Client: The target is a DUF3303 domain-containing protein from a Candidatus Bathyarchaeota archaeon, and the binder is a nanobody.

Target sequence: MRYIAFWELDMGDMAKVVEKMKTRKKRLKTVLPPHGIGGQPKGFTIFETDREQDLVDYVAHYGPELRIKVYPIWESSKTIAAWEAANK

Starting nanobody: QVQLVETGGGLVQPGGSLKLSCAASGSSVSDYFMGWYRQAPGKQRELVATMDLKDGTDSEDSVKGRFTISRDNAKNTVYLQMNSLKPEDTAVYYCNAEDWINPGEQYWGQGTQVTVSS

Folding the sequences together gives this model.
């Protein structure tokens, strides 16, 4: 399953977050590495996992300094195909 | 850029032991998340064991207690000690280095074959 994670932090917590990056688990398959949104201490990453525990571990590892919102994502073509099949 | 070369694979009987080596060049192993992955025929490559920048380890449940990842910074080499080997451990074993800032930036060795058969 593919996910987008939006993350943000207060700049005073940057050193703590960087230190936590050095000890993260390598269970997520990265699709897009962490990208900042310019001029703001926030950004996003895109990754894949089939294990709920990997999501739990990801959020727990970085909290509370890094605020993370995780959403499942899929190609829009899948939504269109499902709509077409249902409206035949 | 880091280059990785695996050695130490071979044929071993069930219950036996092997020690794999991953020699790195171009960069220090202490600057990467180092890891061992394996791929059996017809299967996806899977995580075996990893070591973070603080020598913390993580491993697949099926190898916990049997496989140990270690690092020798003076030799720029990472090891996988494999004990109590089982036929299901038969695979090509790959060394991996992942950049700690850019998780998608990974470097792989060419792999070494481990065969566990009676």
């Amino acid at each position: 399953m593919r996910y987008i994670a939006f993350w943000e932090l207060d700049m005073g917590d940057m050193a703590k977050v960087v230190e936590k990056m050095k000890t993260r688990k390598k269970r997520l398959k990265t699709v897009l590495p962490p990208h900042g949104i310019g001029g703001q201490p926030k950004g996003f990453t895109i990754f894949e996992t089939d294990r709920e525990q990997d999501l739990v571990d990801y959020v727990a590892h970085y909290g509370p300094e890094l605020r993370i919102k995780v959403y499942p994502i899929w190609e829009s073509s899948k939504t269109i195909a499902a709509w077409e099949a249902a409206n035949k | 850029q880091v280059q990785l070369v695996e050695t130490g694979g071979g044929l071993v009987q069930p219950g036996g032991s092997l020690k794999l080596s991953c020699a790195a060049s171009g960069s220090s192993v202490s600057d990467y998340f180092m890891g061992w992955y394996r791929q059996a025929p017809g299967k996806q490559r899977e995580l075996v064991a990893t070591m973070d920048l603080k020598d913390g380890t993580d491993s697949e449940d099926s190898v916990k207690g049997r496989f140990t990842i270690s690092r020798d910074n003076a030799k720029n080499t990472v090891y996988l000690q494999m004990n109590s080997l089982k036929p299901e451990d038969t695979a090509v074993y790959y060394c991996n280095a992942e950049d700690w800032i850019n998780p998608g930036e990974q470097y792989w060795g060419q792999g070494t074959q481990v065969t566990v058969s009676s």

Where do they meet?

Consultant: On the target's helical V18, E19, M21, K22 and T23, the basic loop R24, K25, K26 and R27, and nearby T30, P33 and P34. Other residues we discuss belong to the nanobody, and numbering is sequential along each chain. Every structure and binding verdict here comes from computation, not experiment. Each design is compared with the reference, the best so far.

Client: In CDR3, D99 makes a backbone hydrogen bond to the target's R24, while Q106 has no steady contact. What do you predict for D99S with Q106E?

Consultant: Complex formation is predicted to be favoured, so this becomes the reference. S99 keeps the backbone bond, and E106 forms a salt bridge with K26. That charge pairing plausibly helps, though neither mutation is tested alone.

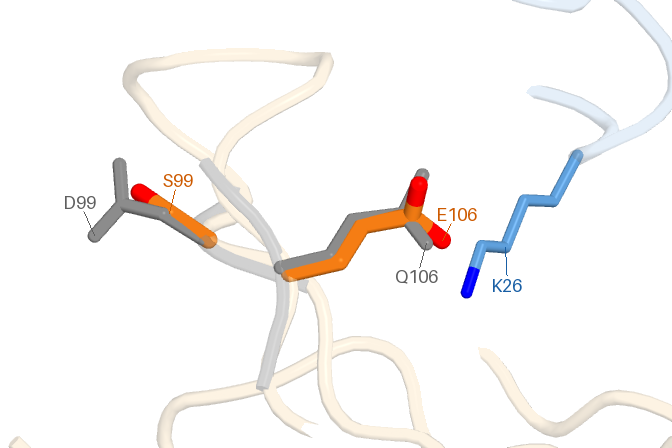
D99S and Q106E with the target's K26; close-ups show old side chains in gray, new ones in orange and target residues in blue. Throughout, dashed lines are the polar contacts of just the one model drawn; some don't hold up in repeat predictions, and the text doesn't count them.

Client: D58 in CDR2 forms a salt bridge with R27, and I101 in CDR3 grazes M21. Could D58N with I101G weaken the interaction?

Consultant: Yes, it likely does. N58 has no steady contact, and the hydrogen bonds from Y37 to K26 and from the S59 backbone to R27 disappear. G101 still grazes M21. Removing the charge opposite R27 is a reasonable suspect, but glycine could also loosen CDR3.

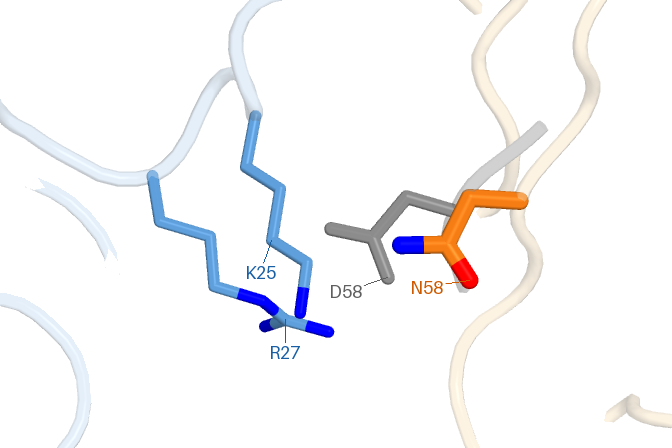
D58N with the target's K25 and R27.

Client: F33 in CDR1 rests against K22 and R24, and T50 in CDR2 against K26. Would F33S with T50D make a stronger or weaker binder?

Consultant: Neither; predicted binding is comparable, and the reference stays. S33 touches K26 instead, D50 hydrogen-bonds to the K26 backbone, and D52 gains a salt bridge with K25. However, the bridge from E106 and hydrogen bond from Y37 to K26 are lost. Gains and losses seem to cancel.

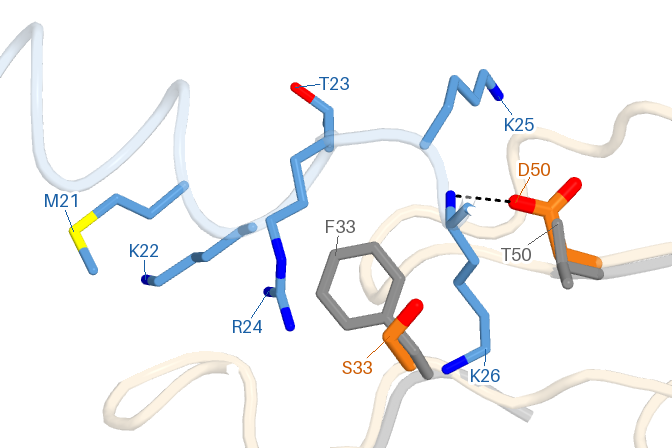
F33S and T50D with the target's M21 through K26.

Client: W100 in CDR3 covers V18, M21 and K22, with a backbone bond to R24, while I101 skims M21. Is W100Y with I101L better, worse or the same?

Consultant: Worse, by prediction. Y100 keeps the backbone bond and contacts with M21 and K22, but misses V18. L101 still only skims M21. The smaller ring probably covers the helix's nonpolar patch less fully.

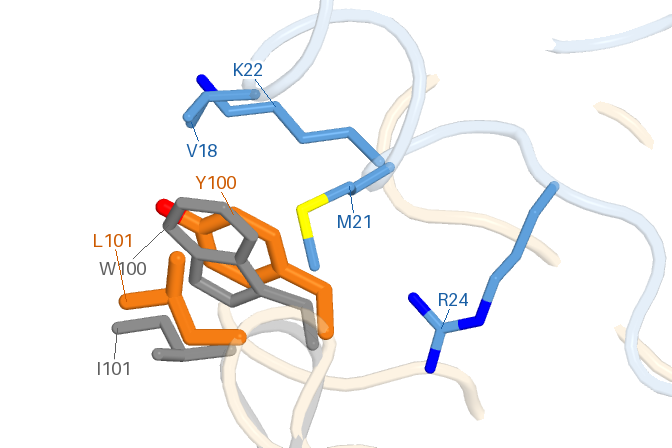
W100Y and I101L with the target's V18, M21, K22 and R24.

Client: L53 in CDR2 lies against K22, and their backbones hydrogen-bond. P103 in CDR3 sits on R24 and P34. True or false: L53S with P103Q strengthens binding.

Consultant: False; predicted binding gets much weaker. S53 keeps the backbone bond but trades packing for a further hydrogen bond, and Q103 retains proline's partners. E98 switches its salt bridge from R24 to K26, and S99 loses its bond to R24. Losing leucine's nonpolar surface or proline's rigidity could be responsible.

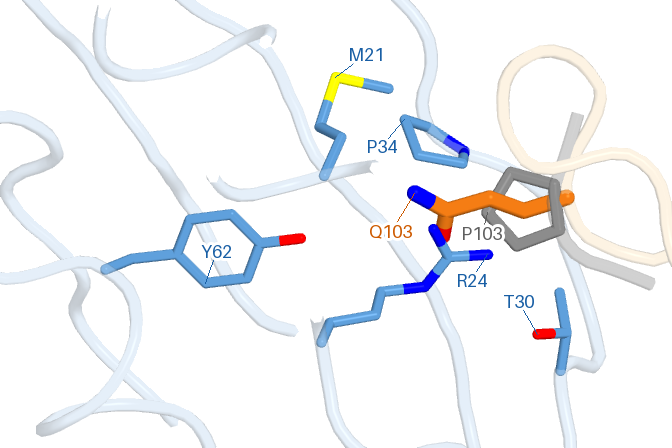
P103Q with the target's M21, R24, T30, P34 and Y62.

Client: The backbone of S59 in CDR2 bonds to R27. E98 in CDR3 forms a salt bridge with R24 and touches K26. How would S59E with E98R affect complex formation?

Consultant: It is predicted to be strongly disfavoured. No reliable bound arrangement emerges, so the new contacts are unknown. Arginine facing R24 and K26 could be repelled, though S59E may contribute.

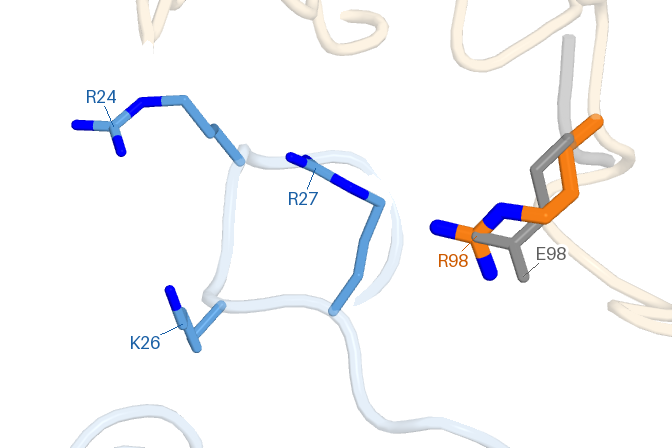
E98R with the target's R24, K26 and R27.

Client: D52 in CDR2 touches T23, and L53 holds K22 through packing and its backbone. Could D52Q with L53W weaken the interaction?

Consultant: Yes, it likely weakens it greatly. The nanobody cannot be placed with confidence. Both side chains grow, so crowding against the helix is possible, but that is a guess.

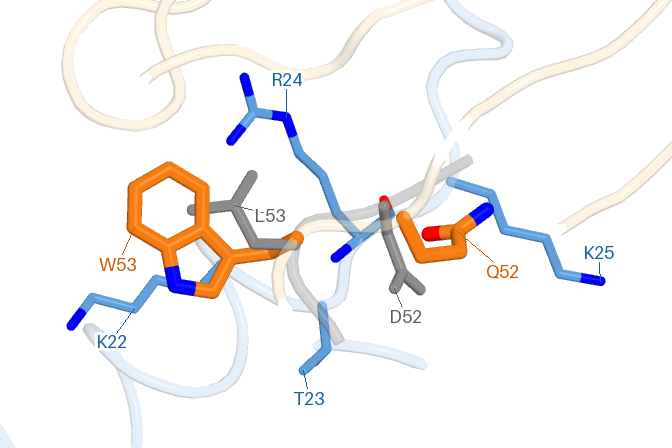
D52Q and L53W with the target's K22 through K25.

Client: Again D52 touches T23, and S59 bonds to R27. Would D52R with S59I be stronger or weaker?

Consultant: Much weaker, as modelled. R52 hydrogen-bonds to the T23 backbone, but I59 has no steady contact, and the salt bridges from D58 to R27 and E98 to R24 break, with E98 turning to K26. Extra positive charge beside this basic loop may disturb the fit, as may the branched isoleucine.

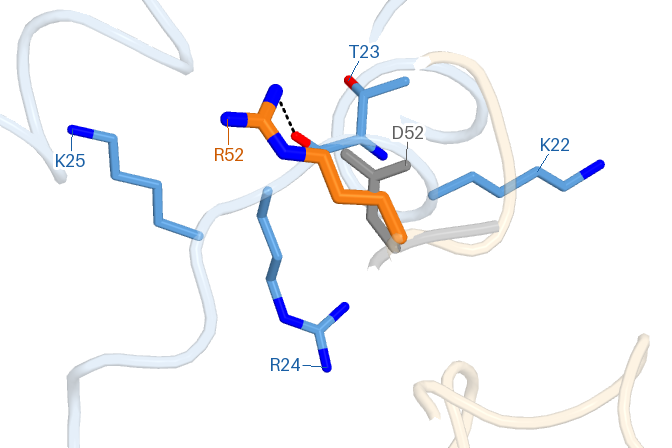
D52R with the target's K22 through K25.

Client: F33 lies against K22 and R24, and L53 against K22. Is F33Y with L53F better, worse or the same?

Consultant: Far worse in the prediction. Y33 hydrogen-bonds to the target backbone from M21 through R24, and F53 keeps leucine's contacts. Yet Y37 loses its bond to K26, S99 loses its bond to R24, and E98 shifts from R24 to K26. The added bulk may displace neighbours; new hydrogen bonds do not guarantee a gain.

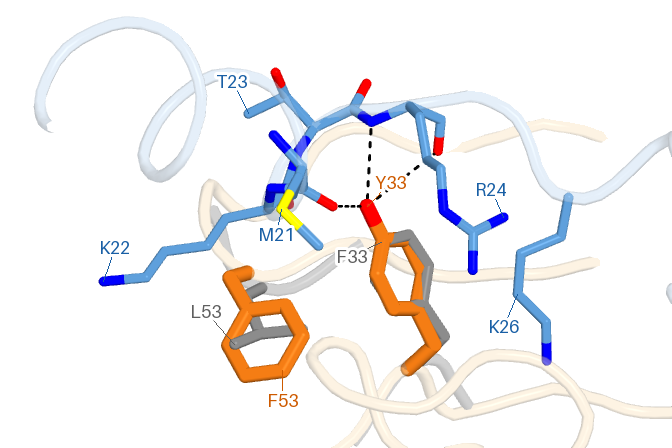
F33Y and L53F with the target's M21 through R24 and K26.

Client: F33 touches K22 and R24, and the S99 backbone bonds to R24. True or false: F33E with S99L strengthens binding.

Consultant: True, predicted binding improves, making this the reference. E33 lies against R24 and K26 and forms a salt bridge with R24, while E98 moves its bridge to K26. L99 only brushes R24. Pairing an acid with each basic residue may outweigh the lost backbone bond, though leucine's share is unknown.

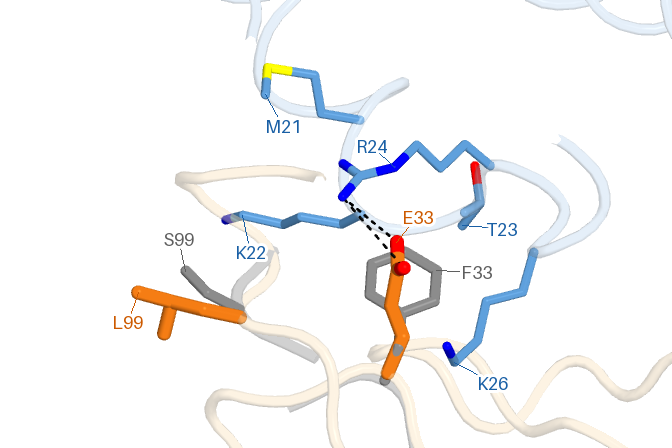
F33E and S99L with the target's M21 through R24 and K26.

Client: K54 in CDR2 forms a salt bridge with E19 and touches T23. G104 in CDR3 grazes T30. What do you predict for K54Q with G104L?

Consultant: Complex formation is predicted to be strongly disfavoured, with no trustworthy pose to inspect. Glutamine removes the charge opposite E19, and leucine may restrict a backbone shape that glycine allows. Either could matter.

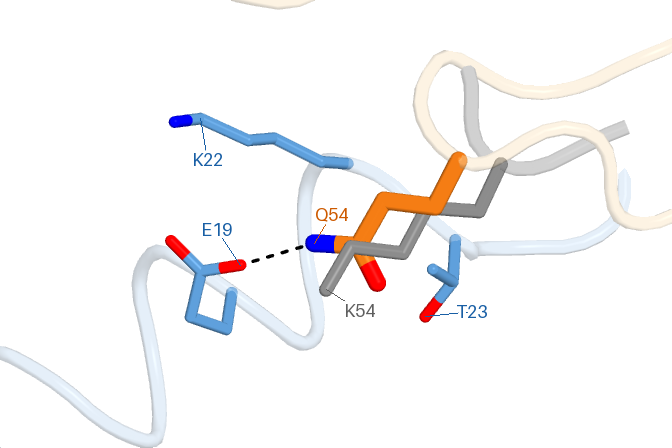
K54Q with the target's E19, K22 and T23.

Client: E33 bridges to R24 and touches K26, while K54 bridges to E19 and touches T23. Could E33I with K54R weaken the interaction?

Consultant: Unlikely; it should strengthen it, and this becomes the reference. I33 packs against R24 and K26. R54 keeps lysine's contacts, despite lying near the positive K22. E98 bridges to R24 again, L99 makes the backbone bond to R24, and D58 now touches K25. Isoleucine may suit the nonpolar stems of R24 and K26, though the gain could also come from R54.

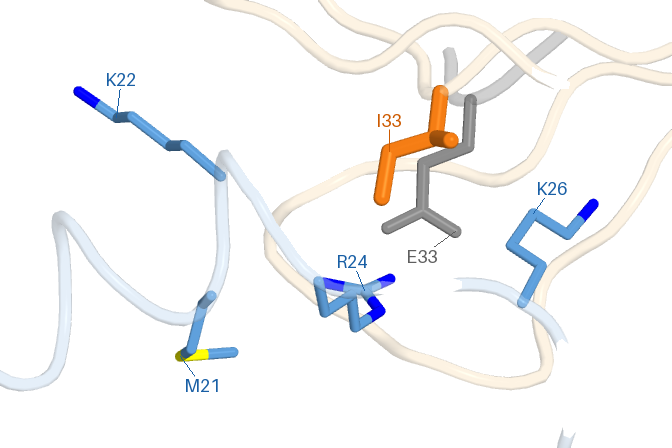
E33I with the target's M21, K22, R24 and K26.

Client: The backbone of T57 in CDR2 bonds to K25. E98 bridges to R24 and touches K26. Would T57Y with E98Q be stronger or weaker?

Consultant: Weaker, by prediction. Y57 hardly reaches K25, and Q98 offers R24 a neutral hydrogen bond while touching R27. I33 and T50 leave K26 for R27 and K25 respectively. The basic loop seems to sit differently, perhaps for lack of the charge or the backbone bond.

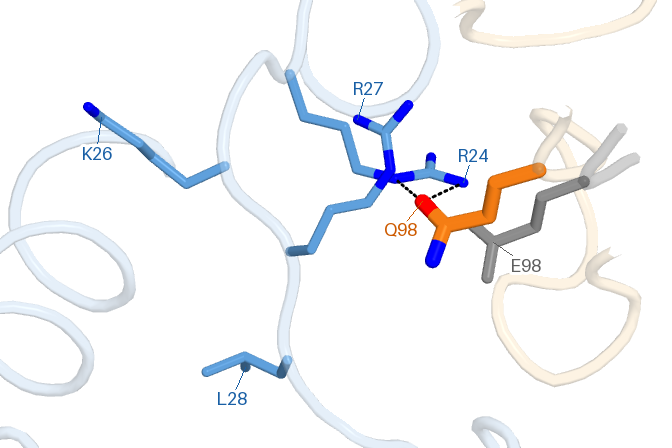
E98Q with the target's R24, K26, R27 and L28.

Client: L53 rests on K22, and N102 in CDR3 skims the target's R24 and P33. Is L53S with N102S better, worse or the same?

Consultant: Worse, as computed. S53 keeps both the backbone bond and contact with K22, and S102 skims only R24. Farther away, L47 and S59 lose R27 and D58 loses K25, while E98 gains a bridge to K26. The local contacts do little to explain this result.

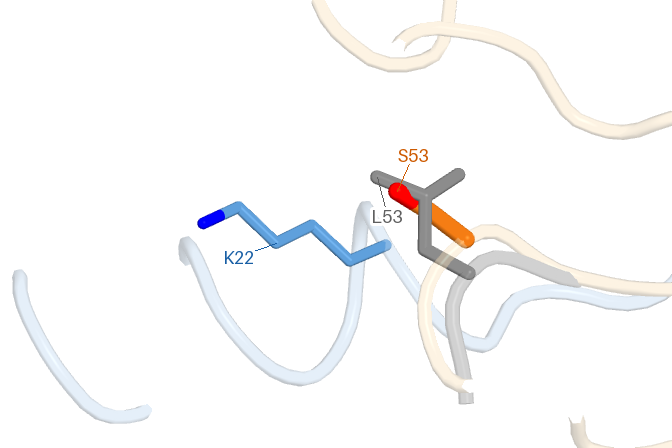
L53S with the target's K22.

Client: W100 spans V18, M21 and K22, and I101 brushes M21. True or false: W100T with I101L strengthens binding.

Consultant: False; predicted binding gets much weaker. T100 keeps the backbone bond to R24 and touches K22, but loses V18 and M21. L101 now packs against M21, evidently without compensating. Tyrosine, also paired with I101L on an earlier reference, cost less, suggesting that position 100 rewards a large nonpolar surface.

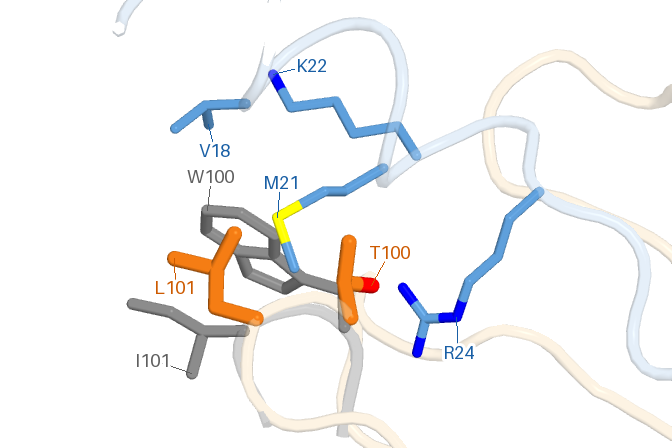
W100T and I101L with the target's V18, M21, K22 and R24.

Client: L53 holds K22. R54 bridges to E19, touches T23 and sits near K22. What do you predict for L53Q with R54Q?

Consultant: Complex formation is predicted to be disfavoured. Q53 retains leucine's contacts. Q54 touches K22 and T23 but has only a hydrogen bond to E19. Losing the salt bridge probably outweighs any relief from repulsion by K22, and a polar residue at 53 may add to the cost.

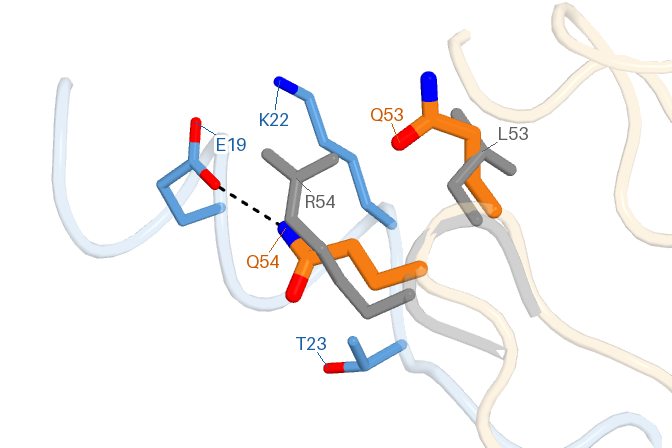
R54Q and L53Q with the target's E19, K22 and T23.

Client: Which design is best overall?

Consultant: The one produced by E33I with K54R. Relative to the start it carries F33I, K54R, D99L and Q106E, and it is predicted to bind far better, with a confidently modelled interface.

Final nanobody: QVQLVETGGGLVQPGGSLKLSCAASGSSVSDYIMGWYRQAPGKQRELVATMDLRDGTDSEDSVKGRFTISRDNAKNTVYLQMNSLKPEDTAVYYCNAELWINPGEEYWGQGTQVTVSS

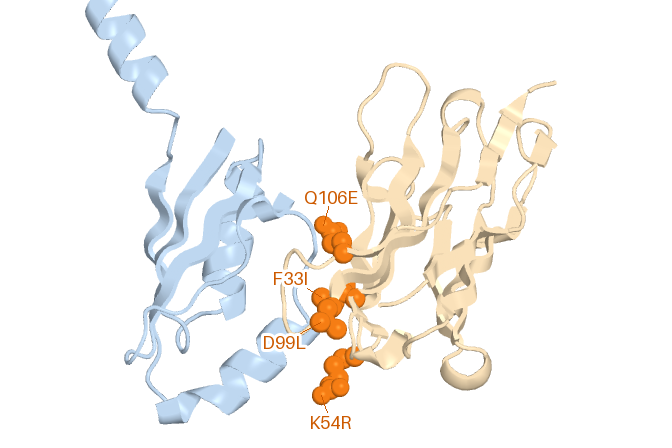
The final complex, with the target pale blue, the nanobody pale orange and side chains differing from the start as orange spheres.

Client: What does this target want from a binder?

Consultant: The predictions favor acids facing its basic loop: D58 for R27, E98 for R24 and E106 for K26. Its E19 favors lysine or arginine at nanobody position 54. They also favor nonpolar packing, with W100 over V18, M21 and K22, L53 against K22, and P103 against M21, R24 and P34. Position 33 accepts varied chemistry, with isoleucine in the best design. Backbone hydrogen bonds from positions 53, 57, 59, 99 and 100 complete the fit.

The predictions argue against neutralizing 54, 58 or 98, putting arginine at 52 or 98, shrinking W100, or replacing L53 with aromatic or polar residues. Because mutations always come in pairs here, each of these preferences remains an inference.